Interviewer: The target is the ATP11 protein from Oligohymenophorea. Its site brings together helices, strands and loops, and the binder is an antibody Fv.

Target: MKLSLIERESRDNVVDIWMKYHNNRNENVAYAISKKEYQKLTDRVKQSPMFLMPVKKNENDGNHFMMIGQGQEKTFMYTFLEDFKNNQTNAQPYFVLTIFDELLDKKDIALVRGDIINYKIDKNQANMVLNYSLSSYLKDDLYNKFVYNFNHQTHEFSFDDFKSHFKLE

Starting Fv: VH: QVQLVQSGAEVKKPGASVKVSCKASGYISGPILINWMRQAPGQGLEWMGWIFPATGVTTYADKFQGRVTFTLDTSISTAYMELSRLRSDDTAVYYCARSRLLGYGTLEYWGQGTLVTVSS VL: DVVMTQSPLSLPVTLGQPASISCRSSQSLLLSNGLNILHWYLQKPGQSPQLLIYLASNRASGVPDRFSGSGSGTDFTLKISRVEAEDVGVYYCMQAFQDPLTFGQGTKLEIK

Here is the predicted structure of the unmutated complex.
Amino acid sequence: MKLSLIERESRDNVVDIWMKYHNNRNENVAYAISKKEYQKLTDRVKQSPMFLMPVKKNENDGNHFMMIGQGQEKTFMYTFLEDFKNNQTNAQPYFVLTIFDELLDKKDIALVRGDIINYKIDKNQANMVLNYSLSSYLKDDLYNKFVYNFNHQTHEFSFDDFKSHFKLE
Amino acid sequence: QVQLVQSGAEVKKPGASVKVSCKASGYISGPILINWMRQAPGQGLEWMGWIFPATGVTTYADKFQGRVTFTLDTSISTAYMELSRLRSDDTAVYYCARSRLLGYGTLEYWGQGTLVTVSS
Amino acid sequence: DVVMTQSPLSLPVTLGQPASISCRSSQSLLLSNGLNILHWYLQKPGQSPQLLIYLASNRASGVPDRFSGSGSGTDFTLKISRVEAEDVGVYYCMQAFQDPLTFGQGTKLEIK
């Protein structure tokens, strides 16, 4: 979708068009954030680019696998921790978030698209990963405990607290 | 400055186990892996695996699977390597080394080494 | 496992002269992103190994510019333009393209 084609729409209509366009596709997920959220997110990604992200197999138990997320500028790349265990160097991304800031100043929005690569996670799992990633960077207590500490104060990062928060056991 | 300080030399009998420690100090930038290698006297280097301190997740080289265990005590920033059912050809200097997560396996900082001698 | 073969295994050199060490892998170490996942280490007498060159051609911090790395795919070379006394030790190449990580046999550099 070309963002210039929807530039004349109202903020709410732009978001509705964006969400509707991607909801009809199995290979993506979509979201939108405010300018304030965008600025906080991009500042924190620059400070702390790496994070852990669980992918739950079910909402009702702790059954999951782990991804490693890496943010750079307006892109997040996600690799499976298990692939990393099997080959540290050749772990390939299977989910990618892209943030589009073309309408940031004009409409107070940044559009987010998550692209599923080779169908290794489903759309529901991709939506959860998108939302958990954004909340981990945007909510101050989650950022400090699980992102900042992971990048800068590794001995302060509590994997037990992480597992408890995401209900992984 | 990152420093990795290992425990002292050990002498063991065949069939016993040895536990080598590796304590990290200094500024930590980004998430890391602790790798373990060994070097038999007069020979080259052999990679044994790694532990990811943030999660406790481990990877072992197939040769050592079932005999080696990596553990952590995060309260004192220390990683451990335990090798069981020792035999004389396990005599070697054992090294820990740091790599960066997603850093292409580059072993940037090495411990000073721990000599383990296995003799009857 | 990826087999790493170094040559020569013993390298006597006159001070001030160049030195060259070859490393060959049993399979390509070239990732799709164009990086060669090959690293060089120096183990000085009585010391632990230290990183010299990473990703085939990048000098580690504090490594003098007389050290250079080159090569791609399966064939890699470490060069020292002018050997100094402090360069004595055993040089190892290591691949990290595929687990298990594997080292070459080592090249012992000695002053004649």
């Amino acid at each position: 979708m070309k963002l210039s084609l929807i530039e004349r729409e109202s903020r709410d209509n732009v978001v509705d068009i964006w969400m509707k366009y991607h909801n009809n596709r199995n290979e993506n997920v979509a979201y939108a954030i405010s300018k304030k959220e965008y600025q906080k997110l991009t500042d924190r990604v620059k400070q702390s680019p790496m994070f852990l992200m669980p992918v739950k197999k079910n909402e009702n138990d702790g059954n999951h696998f782990m991804m490693i997320g890496q943010g750079q500028e307006k892109t997040f790349m996600y690799t499976f921790l298990e692939d990393f265990k099997n080959n540290q160097t050749n772990a390939q991304p299977y989910f990618v978030l892209t943030i589009f800031d073309e309408l940031l100043d004009k409409k107070d929005i940044a559009l987010v698209r998550g692209d599923i690569i080779n169908y290794k996670i489903d759309k529901n799992q991709a939506n959860m990963v998108l939302n958990y990633s954004l909340s981990s960077y945007l909510k101050d207590d989650l950022y400090n405990k699980f992102v900042y500490n992971f990048n800068h104060q590794t001995h302060e990062f509590s994997f037990d607290d992480f597992k408890s928060h995401f209900k992984l056991e | 400055q990152v420093q990795l300080v290992q425990s002292g030399a050990e002498v063991k009998k065949p069939g016993a186990s040895v536990k080598v420690s590796c304590k990290a100090s200094g500024y930590i930038s980004g998430p890391i892996l602790i790798n373990w290698m060994r070097q038999a006297p007069g020979q080259g280097l052999e990679w044994m695996g790694w532990i990811f301190p943030a999660t406790g997740v481990t990877t072992y080289a197939d040769k050592f699977q079932g005999r080696v265990t990596f553990t952590l005590d995060t309260s004192i920033s220390t990683a451990y390597m335990e090798l069981s059912r020792l035999r004389s050809d396990d005599t070697a200097v054992y090294y820990c080394a740091r790599s960066r997560l997603l850093g292409y396996g580059t072993l940037e900082y090495w411990g000073q080494g721990t000599l383990v001698t296995v003799s009857s | 496992d990826v087999v790493m073969t170094q040559s020569p295994l013993s390298l006597p050199v006159t001070l001030g002269q160049p030195a060259s060490i070859s490393c060959r892998s049993s399979q390509s170490l070239l990732l799709s992103n164009g990086l060669n996942i090959l690293h060089w280490y120096l183990q000085k007498p009585g010391q632990s190994p230290q990183l010299l060159i990473y990703l085939a051609s990048n000098r580690a911090s504090g490594v003098p510019d007389r050290f250079s790395g080159s090569g791609s795919g399966t064939d890699f070379t470490l060069k020292i333009s002018r050997v100094e006394a402090e360069d004595v030790g055993v040089y190892y190449c290591m691949q990290a393209f595929q687990d298990p990580l594997t080292f070459g046999q080592g090249t012992k550099l000695e002053i004649k």

How should I read the results?

Designer: Nothing here is measured; structures and binding effects alike are model predictions. HC and LC mark the binder's heavy and light chains, each numbered sequentially. Residues without either label belong to the target.

Interviewer: Does HC L33→H, in CDR-H1, give the target a stronger partner than the starting design?

Designer: No, a far weaker one is predicted. The leucine rests against target F84, whereas the mutant has no reliable placement. A polar ring probably suits that hydrophobic neighbor poorly.

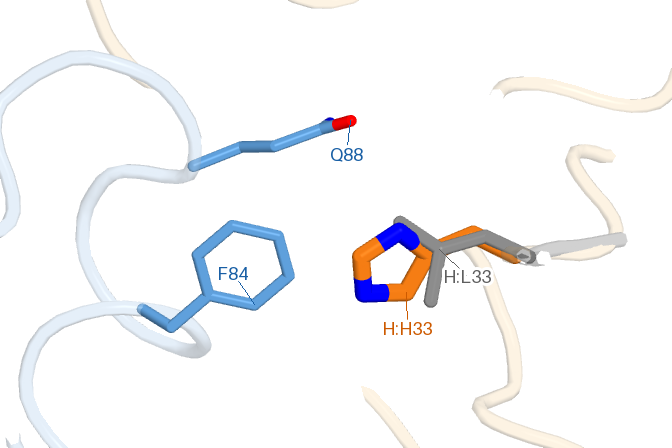
HC L33→H overlaid on the earlier pose near F84 and Q88, with the old side chain gray, the new one orange and target residues blue. Each close-up shows one of several predicted models, with close polar atoms joined by dashes; the text counts only contacts that most of the models share.

Interviewer: Suppose HC G105→N/LC D99→N were present. Would this be a poorer binder?

Designer: No, a better one by prediction, and it becomes the running best. Both original residues only graze the target. Now HC N105 in CDR-H3 hydrogen-bonds to Q88, and LC N99 in CDR-L3 bonds to the backbone of K85 and N86. Asparagine can donate hydrogen bonds that a charged aspartate cannot. Nearby, LC F97 takes over a backbone bond to T89 from LC A96. The edits come together, so neither earns the credit alone.

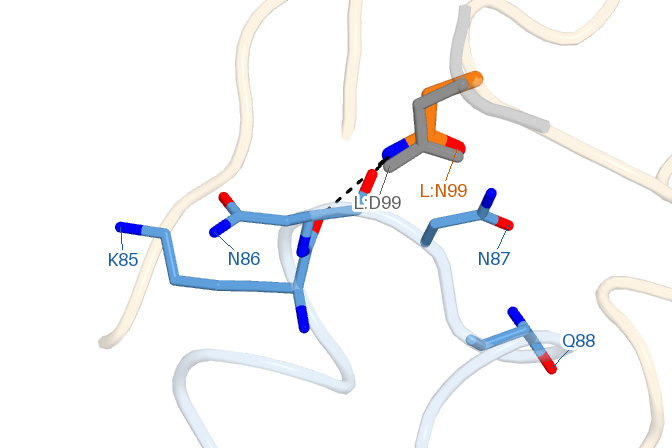
LC D99→N beside target K85, N86, N87 and Q88.

Interviewer: Assess whether HC N105→L damages binding.

Designer: It does; predicted binding suffers badly. Leucine is about the size of asparagine but lacks the amide that bonds to Q88, and no dependable pose emerges. I infer that a side chain here needs to be polar.

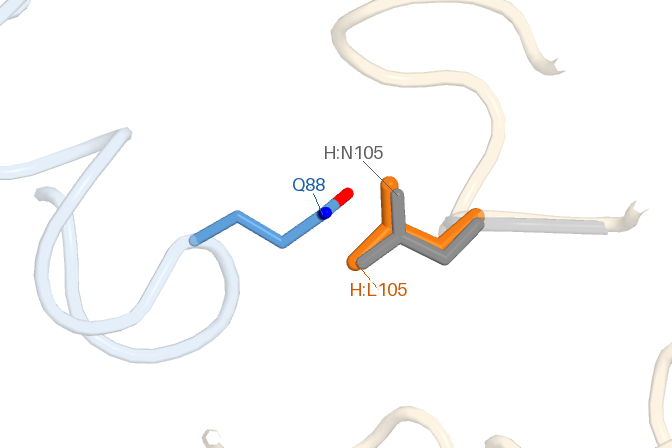
HC N105→L overlaid on the earlier pose beside target Q88.

Interviewer: Is the HC P31→I mutant going to bind worse?

Designer: Yes, far worse in the model. This CDR-H1 proline lies against M50 and F150, and with isoleucine the binding arrangement becomes uncertain. Both are hydrophobic, so proline's compact ring or its restraint on the backbone may be what matters.

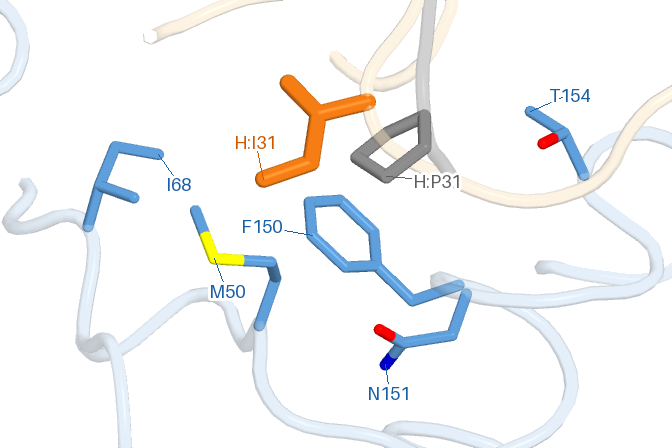
HC P31→I near target M50, I68 and F150.

Interviewer: Could you check whether HC T55→I makes a stronger partner than the running best?

Designer: Yes, a stronger one is predicted, and the edit is kept. The CDR-H2 threonine contacts L52 and F159, while isoleucine retains only F159. Added contacts therefore don't explain the gain, though removing a hydroxyl from oily surroundings may help.

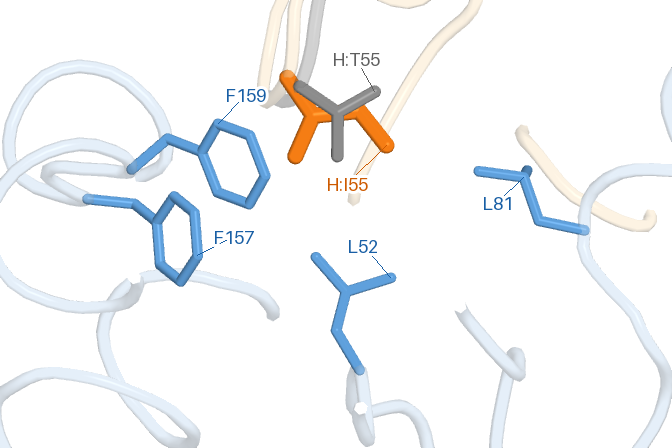
HC T55→I among target L52, L81, F157 and F159.

Interviewer: Suppose LC F97→H were present. Would the binder be poorer?

Designer: No, it is modelled as about as good, and phenylalanine stays. This CDR-L3 position bonds to T89 through its backbone, which histidine does too.

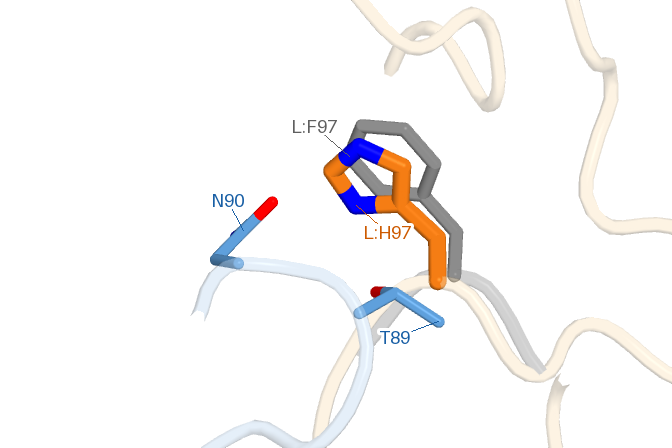
LC F97→H beside target T89 and N90.

Interviewer: Assess whether LC F97→Y/LC N99→T damages binding.

Designer: It does; computed binding suffers greatly. Tyrosine keeps the backbone bond to T89 and adds a hydrogen bond to N90. Threonine, however, only brushes K85 and N86, where asparagine bonds to their backbone. Its shorter reach is a plausible cause, but this pair doesn't isolate it.

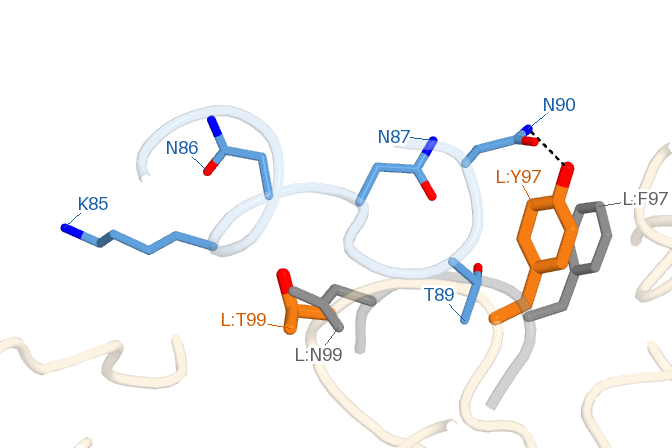
LC F97→Y/LC N99→T near target K85, N86, T89 and N90.

Interviewer: Is the HC L101→W/HC L102→F mutant going to bind worse?

Designer: Yes, it is expected to be far worse. In CDR-H3, HC L101 nestles against I68, F84 and F150, and HC L102 against M50, Q70 and F84. The aromatic pair yields no trustworthy pose. One or both rings may be too bulky for this patch.

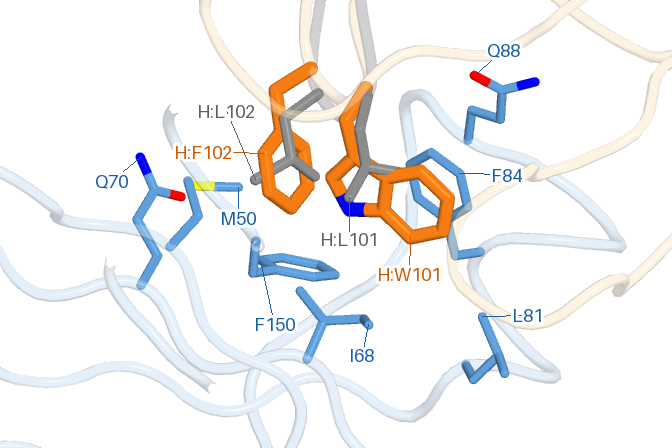
HC L101→W/HC L102→F among target M50, I68, Q70, F84 and F150.

Interviewer: Does HC W50→L/HC Y104→I give the target a stronger partner?

Designer: No, a much weaker one by prediction. The CDR-H2 tryptophan covers F84 and K85, and the CDR-H3 tyrosine touches T89. Neither replacement holds a consistent contact. The Fv shifts, picking up contacts elsewhere but losing the backbone bond from HC G30 to N151 and the packing of HC F52 against F150. One or both broad rings probably help seat it.

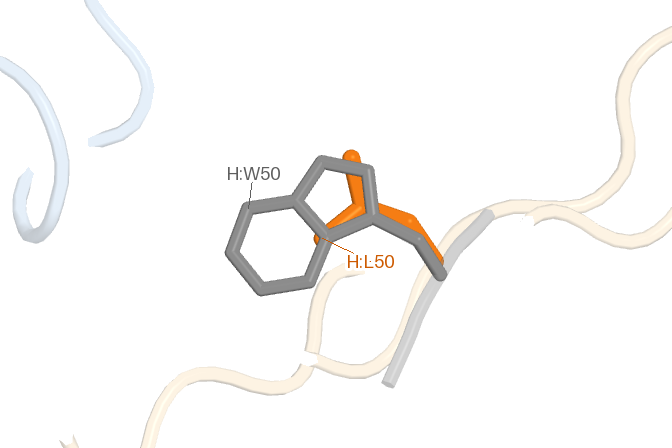
HC W50→L, with the old binder overlaid on the new pose and no target residue close enough to draw.

Interviewer: Suppose CDR-H2 carried HC V57→W. Would that make a poorer binder?

Designer: Yes, a far poorer one in the model. Valine and tryptophan both lean on L81 and K85, and HC L101 even gains a contact with M50. The contacts don't explain the drop; crowding is only a guess.

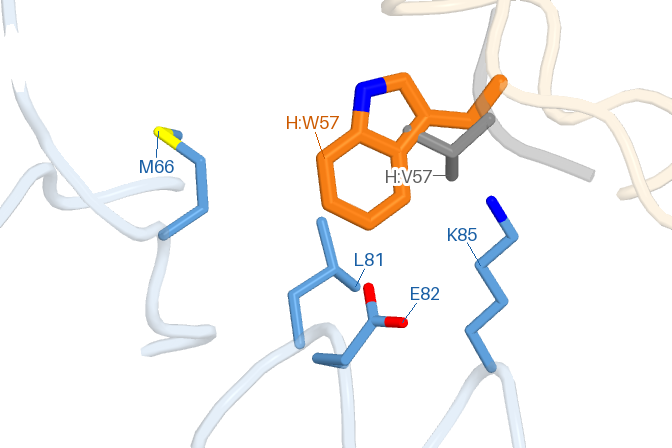
HC V57→W near target M66, L81, E82 and K85.

Interviewer: Assess whether HC P31→E damages binding.

Designer: It does; predicted binding suffers. Glutamate keeps proline's contact with M50 but loses F150. Neighboring HC G30 trades its backbone bond with N151 for bonds to F150 and T154. That suggests a rearranged loop, with a charge awkwardly close to hydrophobic residues.

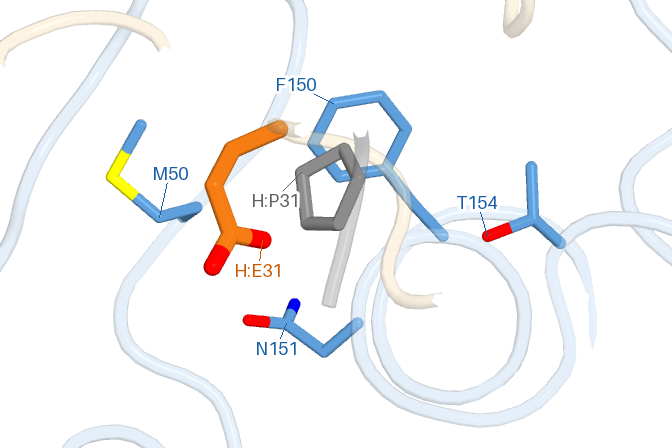
HC P31→E beside target M50, F150, N151 and T154.

Interviewer: Is the HC L33→Y mutant going to bind worse?

Designer: Yes, far worse by prediction. Leucine's contact with F84 gives way to an uncertain pose, as with histidine. Both results suggest that this spot prefers an aliphatic side chain to a ring with polar atoms.

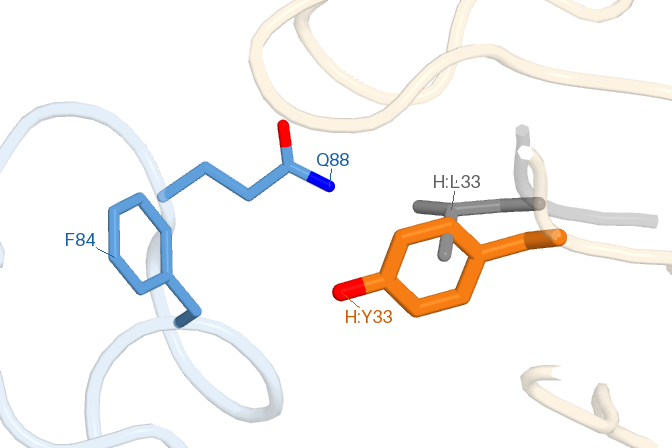
HC L33→Y beside target F84 and Q88.

Interviewer: Could you check whether HC A54→W makes a stronger partner?

Designer: It makes a far weaker one, according to the model. This CDR-H2 alanine tucks against F150 and F157, and the mutant cannot be placed with confidence. A space that fits a methyl group probably cannot take an indole.

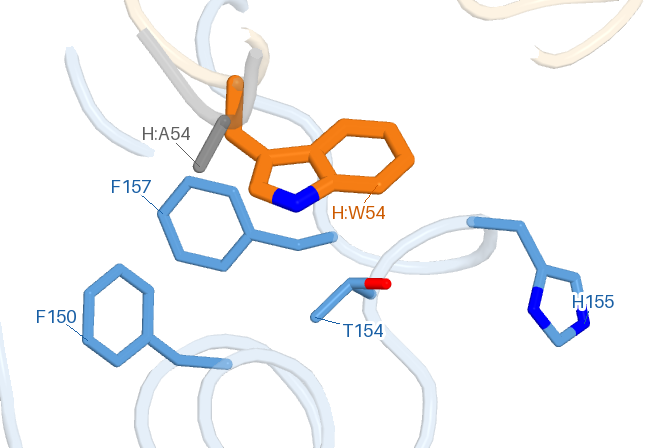
HC A54→W near target F150, T154, H155 and F157.

Interviewer: Suppose HC L101→N were present. Would the binder be poorer?

Designer: Yes, it is predicted to be much poorer. Leucine's packing against I68, F84 and F150 disappears, and asparagine finds no lasting contact. HC L102 also loses Q70. Since size changes little, hydrophobic character seems to be the requirement.

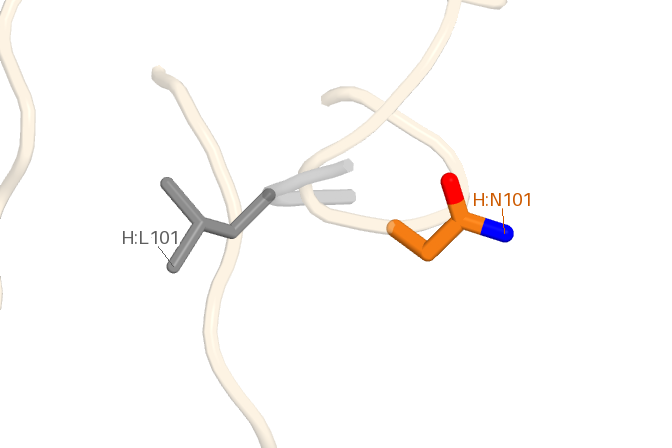
HC L101→N, with the old binder overlaid on the new pose and no target residue near enough to show.

Interviewer: Assess whether HC P31→M damages binding.

Designer: It does; modelled binding suffers severely. Methionine keeps M50 and F150 and also reaches I68. Yet HC G30 switches its bond from N151 to F150, HC L33 loses F84, and HC L102 loses M50. Extra local packing apparently cannot replace the geometry that proline supports.

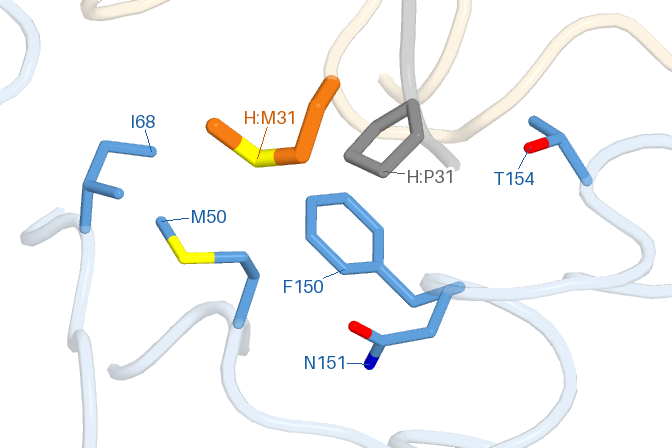
HC P31→M among target M50, I68, F150 and N151.

Interviewer: Is the HC I28→T mutant going to bind worse?

Designer: No, better in the prediction, so it becomes the running best. Either residue at this CDR-H1 position merely skims H152, and HC L101 loses its contact with I68. The contacts leave this gain unexplained.

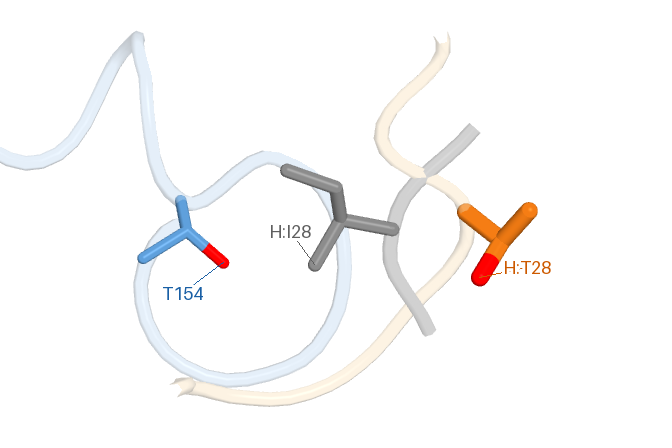
HC I28→T near target T154.

Interviewer: Does LC F97→N give the target a stronger partner than the running best?

Designer: No, a weaker one is expected. Asparagine keeps the backbone bond to T89 and adds a side-chain bond to it, so the contacts don't account for the loss. Since histidine is tolerated, a ring may help support this loop.

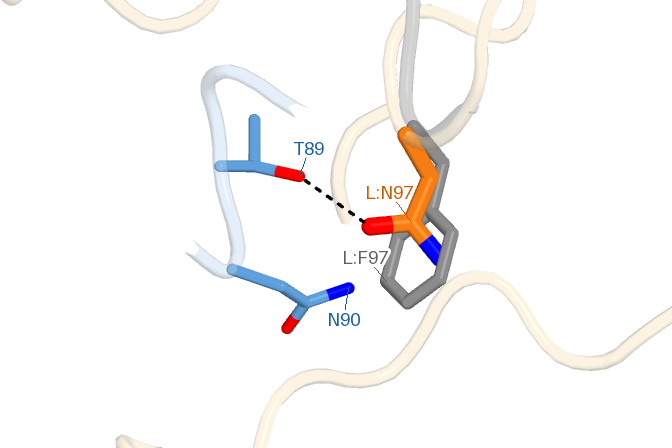
LC F97→N beside target T89 and N90.

Interviewer: Which design is best overall?

Designer: The one carrying HC I28→T/HC T55→I/HC G105→N/LC D99→N. It is predicted to bind far better than the starting Fv, with a confidently modelled interface.

Final Fv: VH: QVQLVQSGAEVKKPGASVKVSCKASGYTSGPILINWMRQAPGQGLEWMGWIFPAIGVTTYADKFQGRVTFTLDTSISTAYMELSRLRSDDTAVYYCARSRLLGYNTLEYWGQGTLVTVSS VL: DVVMTQSPLSLPVTLGQPASISCRSSQSLLLSNGLNILHWYLQKPGQSPQLLIYLASNRASGVPDRFSGSGSGTDFTLKISRVEAEDVGVYYCMQAFQNPLTFGQGTKLEIK

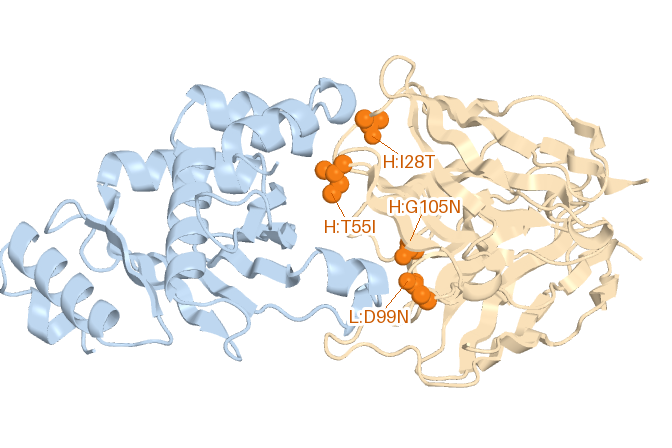
The final complex, with the target pale blue, the binder pale orange and side chains that differ from the start as orange spheres.

Interviewer: What does this target want from a binder?

Designer: The predictions favor a closely fitted hydrophobic core. That means leucines at HC 101 and 102 against F84, proline at HC 31 against M50 and F150, and the rings of HC W50 and HC F52 against F84 and F150, respectively. They also favor a small alanine at HC 54, isoleucine at HC 55 beside F159, and a compact valine at HC 57.

Around that core, they favor asparagines at HC 105 and LC 99, bonding to Q88 and the K85 backbone, along with backbone bonds from HC G30 to N151 and from LC F97 to T89. Threonine is preferred at HC 28 and leucine at HC 33, although neither makes a firm contact in the final model.

They argue against putting large rings into snug positions, placing polar groups in the core or replacing the CDR-H1 proline, even when the edit offers an extra contact.